# Minibinder design review: a DUF1367 family protein

The target is a DUF1367 family protein from Pseudomonadota.

Target sequence: MQFDLVKHPGGVFALADDIDLPRINRFKTGLTYTAEIKLSRHPIFHQKMFVFFKFCFSYWAAERLGLDCMDEKSQFDRFRKDLTILAGFYEQTMRLDGTIRTEAKSLSFASMEQEEFESCYSAMINAAIKHVFANTKDQSILNRLQAFF

Starting binder, 89 residues: SMTFKEIRDWIISELEKRLKSSKSKKDKKAFEEYIEELKKAKNPNEFNKVIWKAIDTEVPEVSLDTKFLFYFLAQAFFDFLEEEDYLDD

A model of the two together, with the target as the first chain:
């Protein structure tokens, strides 16, 4: 079982993506676990993806009515997950009533090959162009989106 | 390729230029404190922590153009980190 982690001050490792919380909650609080930790093939990628999401969110939110009354952190988290789904990175499960639940997929960058990374950020950029920037033709925006990666 | 000092100084200079031209008191205060923290960073690790803190938290309400400039400069620094093989190994 593999998780992407970020090292924090004080010798603490935490999940890089809160989408992984259900997977880690299977571990029992108070027990000692042994883990092997490896440097990711793309160690800065989580930071690059996060600043990409912040850019897209700030653009998307700038003209939305009613967002000033909402918790910005929660709104950003929902936005990030929705864009991930729209980029094609999702999992589906069936509810008890037979309807389909679609949730954003946690991406394990530690195991990705270079071509997988390129496909991942290309899909994210394309989803952002289509769904956040309304298929803009503004070359300044298009160039900026590609420069994140 | 740039040294850490070169990219650090460039990022700080661009933020200072924006703040000198800004008419918003909130933009100026928010990024003056941020710039001072960036100036204290002695190495890429410390600089990255300050950048990451600002990205991770809600940056105090600033103009959209200032947010975009910051995200662009952060992206440029992340490219520097990746290019310089800034690994703990």
């Amino acid at each position: 079982m593999q998780f992407d982690l970020v090292k924090h001050p004080g010798g603490v490792f935490a999940l890089a993506d809160d989408i992984d919380l259900p997977r880690i909650n299977r571990f029992k609080t108070g027990l000692t676990y042994t883990a092997e930790i490896k440097l990711s093939r793309h160690p800065i990628f989580h930071q690059k993806m996060f600043v990409f999401f912040k850019f897209c969110f700030s653009y998307w939110a700038a003209e939305r009515l009613g967002l000033d009354c909402m918790d910005e952190k929660s709104q950003f988290d929902r936005f990030r997950k929705d864009l991930t789904i729209l980029a094609g990175f999702y999992e589906q499960t069936m509810r008890l009533d037979g309807t389909i639940r679609t949730e954003a997929k946690s991406l394990s960058f530690a195991s990705m090959e270079q071509e997988e990374f390129e496909s991942c950020y290309s899909a994210m950029i394309n989803a952002a162009i289509k769904h956040v920037f309304a298929n803009t033709k503004d070359q300044s925006i298009l160039n900026r989106l590609q420069a994140f990666f | 390729s740039m040294t850490f000092k070169e990219i650090r100084d460039w990022i700080i200079s661009e933020l200072e230029k924006r703040l000198k031209s800004s008419k918003s008191k909130k933009d100026k205060k928010a990024f003056e404190e941020y710039i001072e923290e960036l100036k204290k960073a002695k190495n890429p690790n410390e600089f990255n922590k300050v950048i990451w803190k600002a990205i991770d938290t809600e940056v105090p309400e600033v103009s959209l153009d200032t947010k975009f400039l910051f995200y662009f400069l952060a992206q440029a620094f992340f490219d520097f980190l990746e290019e310089e093989d800034y690994l703990d190994d």

Every structure and binding outcome here comes from computation, and nothing has been measured.

## Round 1

With I55→V and L87→E, the binder is predicted to bind about as readily as before, so the baseline stays. In helix 3, valine keeps isoleucine's contacts with target F50 and V51. Binder L87, in the tail, rests on target L39 and P43, while glutamate finds no steady partner. Binder F72 also leaves target R144. Neither lost contact seems essential.

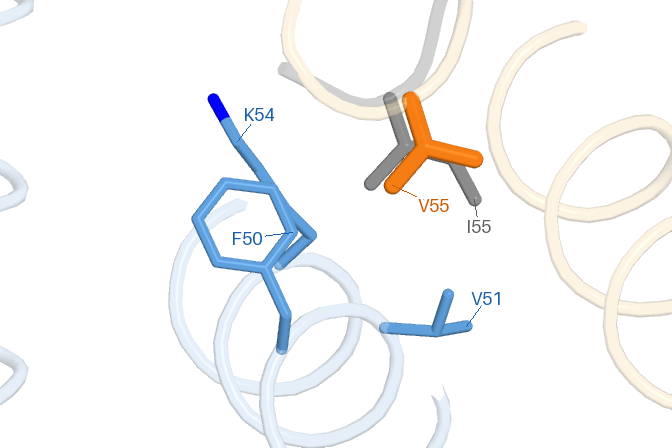
I55→V beside target F50, V51 and K54, with the old side chain gray, the new one orange and target residues blue. Only one of the repeated predictions is pictured each time, with dashes for its possible hydrogen bonds; a bond that most other predictions lack is treated as absent in the text.

## Round 2

After Q75→E and D79→F, predicted affinity is lower, and both are dropped. In helix 4, binder Q75 packs against target A147 and F148 and hydrogen-bonds to the A147 backbone; D79 forms a salt bridge with target K48. The variant cannot be placed reliably. Losing either the amide donor or the ion pair could be responsible.

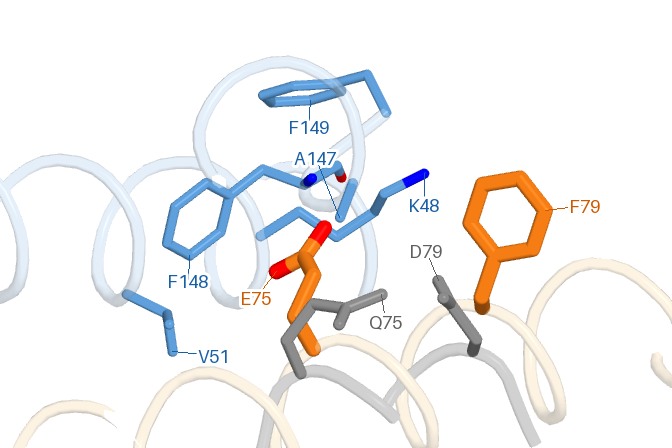
Q75→E and D79→F near target K48, A147 and F148.

## Round 3

The E82→R, L87→N variant is predicted to weaken binding and is set aside. Its binding geometry is uncertain. Arginine puts a positive charge where binder E82 pairs with target K48, so repulsion is plausible, though the tail loses its leucine too.

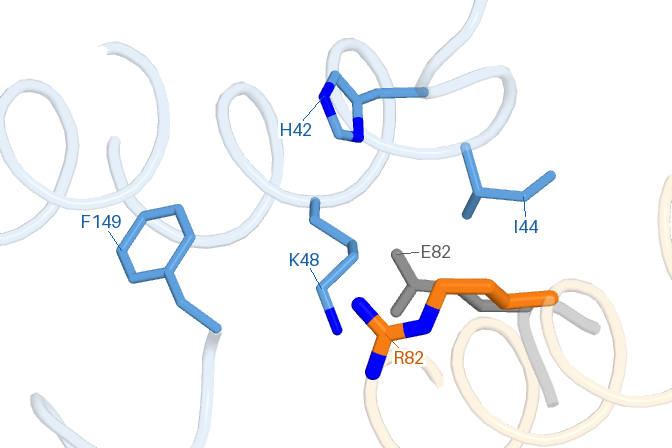
E82→R near target I44 and K48.

## Round 4

Carrying L87→Y, the binder is expected to bind much as before, and the baseline stands. Tyrosine keeps the contact with target L39 but not P43. A larger, aromatic group appears to add nothing here.

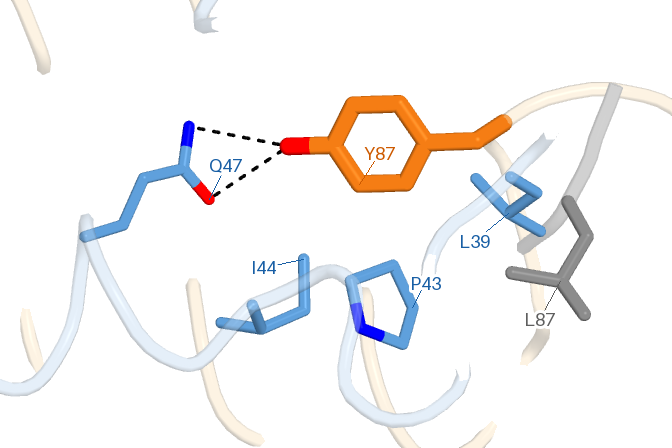
L87→Y near target L39 and P43.

## Round 5

After W52→Y, predicted affinity is higher, and this becomes the baseline. Both rings pack from helix 3 against target Q47 and F50, while binder F72 loses contact with target R144. The smaller ring may fit more comfortably, but the contacts do not explain the gain.

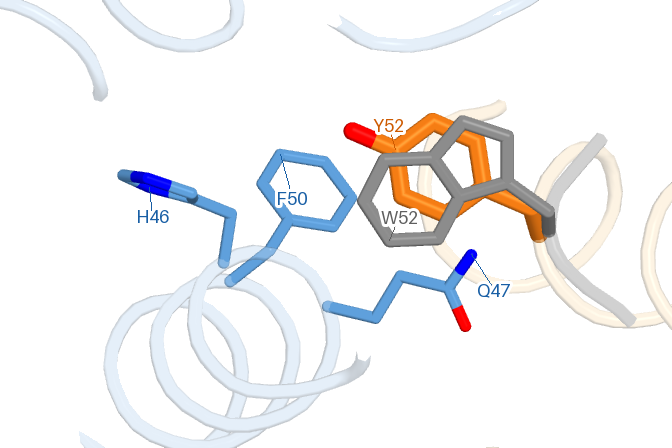
W52→Y beside target H46, Q47 and F50.

## Round 6

The D56→M, F78→I variant lowers predicted affinity and is not kept. Binder D56 lies against target F50, and F78 reaches from helix 4 to target I44, Q47, K48 and V51. No dependable pose emerges. Branched isoleucine may cover that patch poorly, although the methionine could also contribute.

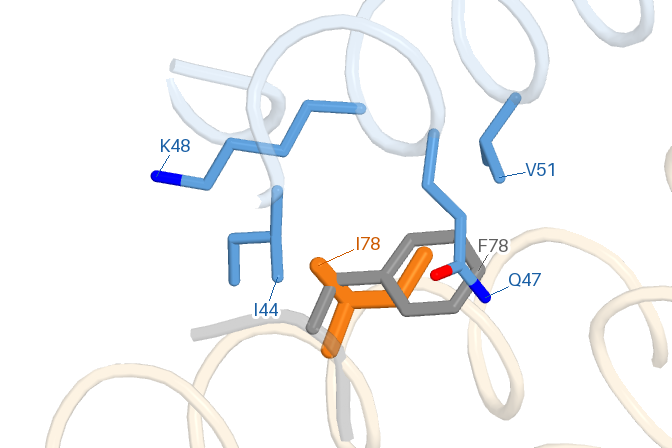
F78→I among target I44, Q47, K48 and V51.

## Round 7

With Y71→F and E82→Y, the binder is predicted to bind far less readily, and the baseline holds. Binder Y71, in helix 4, packs on target V51, K54 and F55 and hydrogen-bonds to target S58. Phenylalanine lacks that hydroxyl, while tyrosine at 82 cannot form the salt bridge to target K48. With the pose unresolved, neither mutation can be singled out.

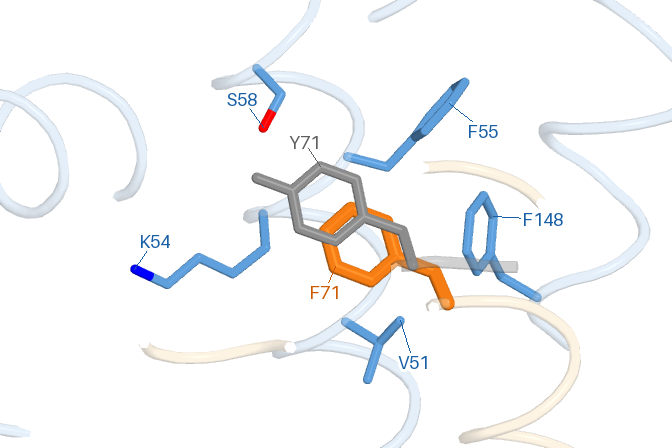
Y71→F near target V51, K54, F55 and S58.

## Round 8

After Y71→H and E82→R, computed affinity is much lower, so neither is retained. Again the pose is uncertain. Histidine offers target V51 and F55 a smaller, more polar ring, and arginine may repel target K48.

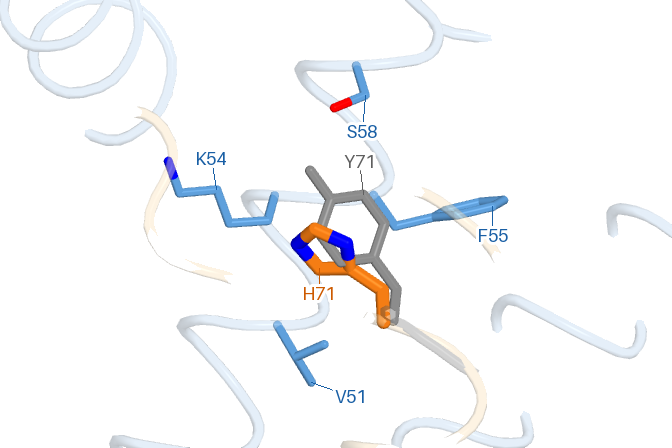
Y71→H laid onto the earlier design's pose, near target V51, K54, F55 and S58.

## Round 9

Variant F78→S is predicted to weaken binding and is discarded. Serine is too short to replace the ring's packing against target I44, Q47, K48 and V51, and the binder no longer docks convincingly. This lone mutation suggests that the patch needs a large hydrophobic partner.

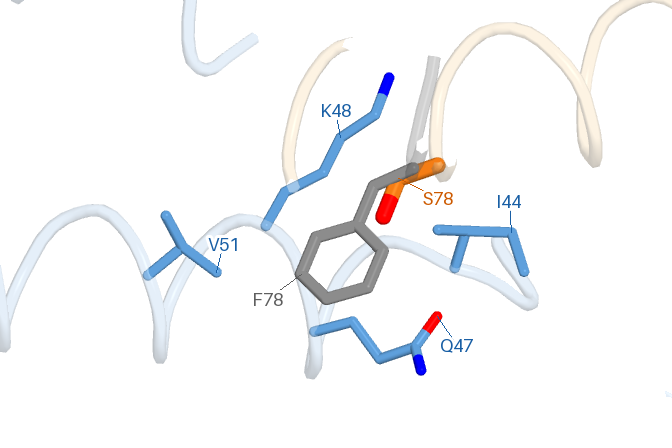
F78→S among target I44, Q47, K48 and V51.

## Round 10

With D89→N, the binder is expected to bind more readily, giving a new baseline. The mutation removes a negative charge from the last residue. Neither side chain touches the target steadily, so the contacts leave the gain unexplained.

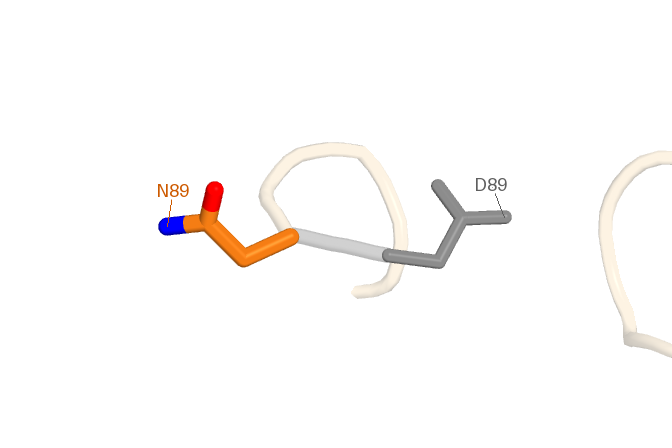
D89→N, with no target residue close enough to be drawn.

## Round 11

After E58→R and E82→A, predicted affinity falls sharply, and both are dropped. Binder E58 sits in a loop against the like-charged target E72, so arginine looks complementary. Alanine, however, gives up both packing on target I44 and the salt bridge to K48. That may outweigh any benefit, but there is no trustworthy pose and the effects cannot be separated.

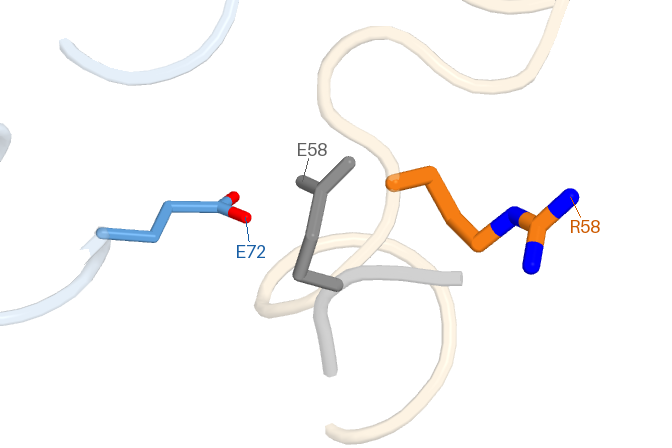
E58→R beside target E72.

## Round 12

The F68→L, E82→M variant raises predicted affinity and becomes the baseline. In helix 4, leucine keeps target F55 but releases Y59. Methionine trades the salt bridge to target K48 for packing on F45, while keeping I44. Binder L64 gains target Y59 and A62, binder F72 gains A147, and binder Y71 loses its hydrogen bond to S58.

Neither mutation is isolated, but that salt bridge and hydrogen bond both appear dispensable here. A flexible hydrophobic chain at 82 may suit target I44 and F45.

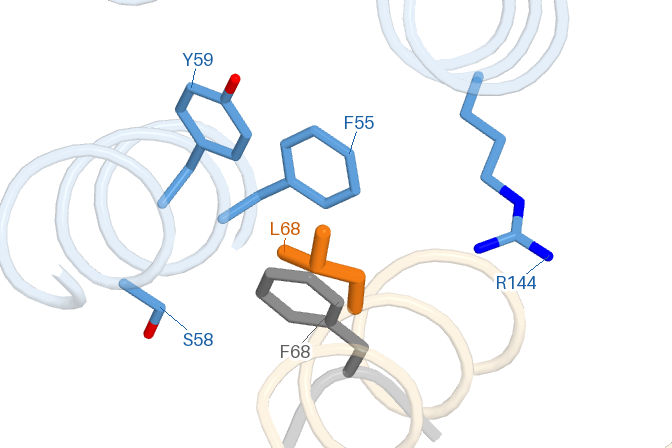
F68→L near target F55, S58 and Y59.

## Round 13

With F72→S and D88→F, the binder is predicted to bind more readily, and both enter the baseline. Serine in helix 4 only grazes target R144, A147 and F148, where phenylalanine packed on the first two. In the tail, F88 brushes target L39 and P43, whereas aspartate had no steady contact.

Binder L68 gains target I141 and L69 gains R144, though binder R18 also approaches that like-charged arginine. Removing bulk at 72 may let the helix settle closer, but either mutation could supply the gain.

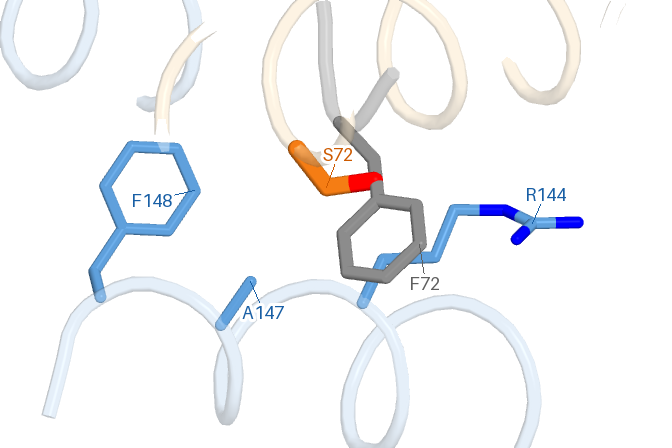
F72→S near target R144, A147 and F148.

## Round 14

After L69→K, predicted affinity is far lower, and leucine stays. It packs from helix 4 against target R144, which lysine hardly reaches, and binder L68 also loses target I141. The likely cause is replacing hydrophobic packing with a positive charge beside arginine.

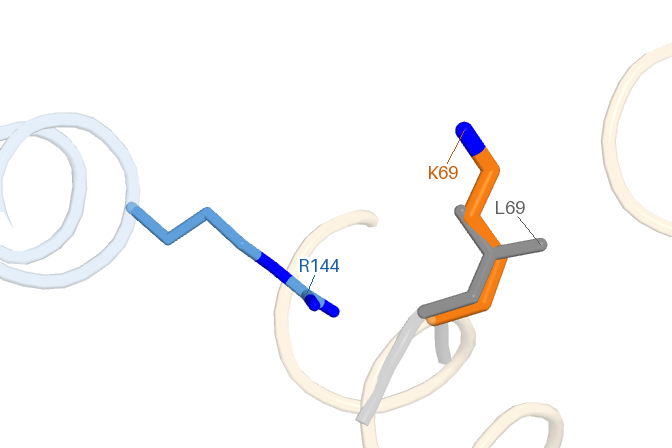
L69→K beside target R144.

## Round 15

The D56→Q, L81→F variant is predicted to weaken binding greatly and is not adopted. In this baseline, binder D56 hydrogen-bonds to target H8, and L81 packs from helix 4 on target I44. Glutamine may disturb the bond, or phenylalanine may crowd its neighbours; the pose is too uncertain to tell.

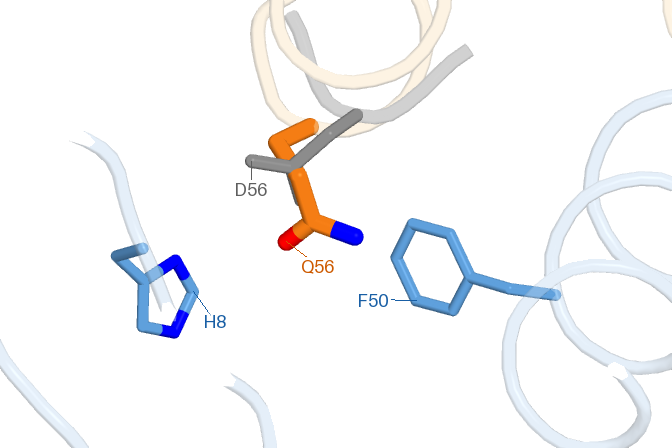
D56→Q near target H8 and F50.

## Round 16

With L64→V and L87→N, the binder is expected to bind more readily, and the baseline takes both. Valine in helix 4 keeps target A62 but releases S58 and Y59. Asparagine gives up the leucine's contact, by now with target I44. Binder L68 leaves target I141, and binder R18 moves away from target R144. Relief of that repulsion could help, though lost packing makes the gain hard to explain.

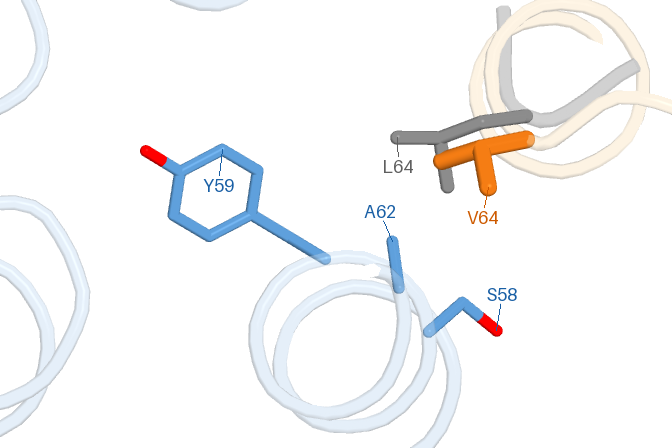
L64→V near target S58, Y59 and A62.

## Round 17

After V64→L and F78→L, predicted affinity is much lower, and the baseline is unchanged. Leucine at 64 regains target S58, while leucine at 78 keeps target I44, Q47 and K48 but misses V51. Binder Y52 loses target F50, and both the D65 salt bridge and L69 packing with target R144 disappear. A shorter reach at 78 may unsettle the interface, consistent with round 9, although the reversal at 64 may contribute.

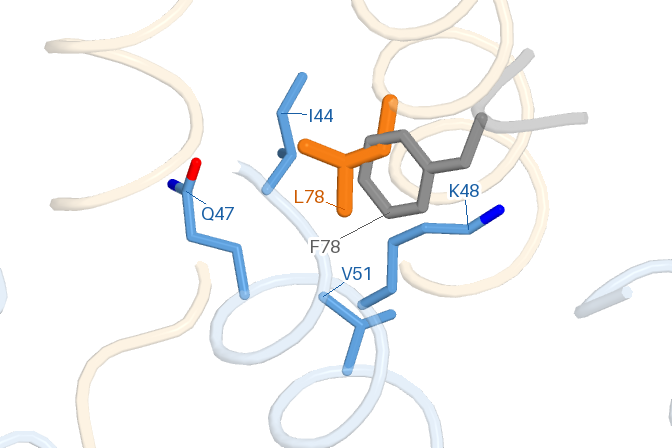
F78→L among target I44, Q47, K48 and V51.

## Final design

The best design comes from round 16 and carries W52→Y, L64→V, F68→L, F72→S, E82→M, L87→N, D88→F and D89→N. It is predicted to bind far better than the starting binder, with a confidently modelled interface.

Final sequence: SMTFKEIRDWIISELEKRLKSSKSKKDKKAFEEYIEELKKAKNPNEFNKVIYKAIDTEVPEVSVDTKLLFYSLAQAFFDFLMEEDYNFN

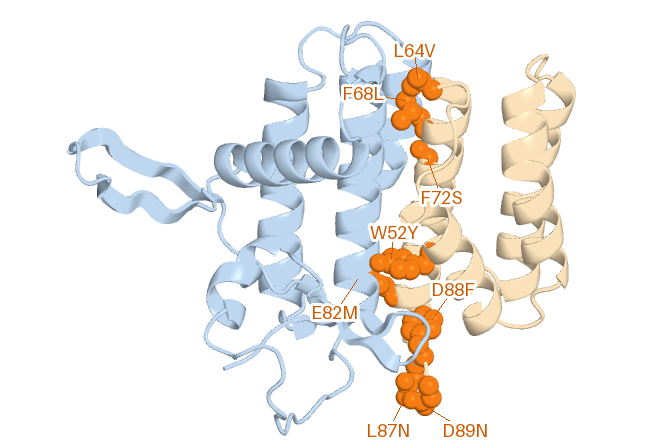
The final complex, with the target pale blue, the binder pale orange and side chains that differ from the start as orange spheres.

## What this target wants

The predictions favor a largely hydrophobic face on binder helix 4. The clearest preferences are F78, spanning target I44, Q47, K48 and V51, and L69, against target R144. Binder Y71 covers target V51, K54 and F55, and L81 and M82 meet target I44. From helix 3, tyrosine is favored over tryptophan at 52, against target Q47 and F50.

Polar contacts frame this packing. Binder D79 pairs with target K48 and D65 with R144, while N48 hydrogen-bonds to target Q47, Q75 to Y121, and S72 to the R144 backbone. None is tested alone. Smaller side chains at binder 64, 68 and 72 each accompany a predicted gain, always with a second mutation, and position 87 appears tolerant.

The predictions argue against shrinking F78 or placing lysine at 69. With less certainty, they also disfavor arginine at 82 and replacing Y71 or D56.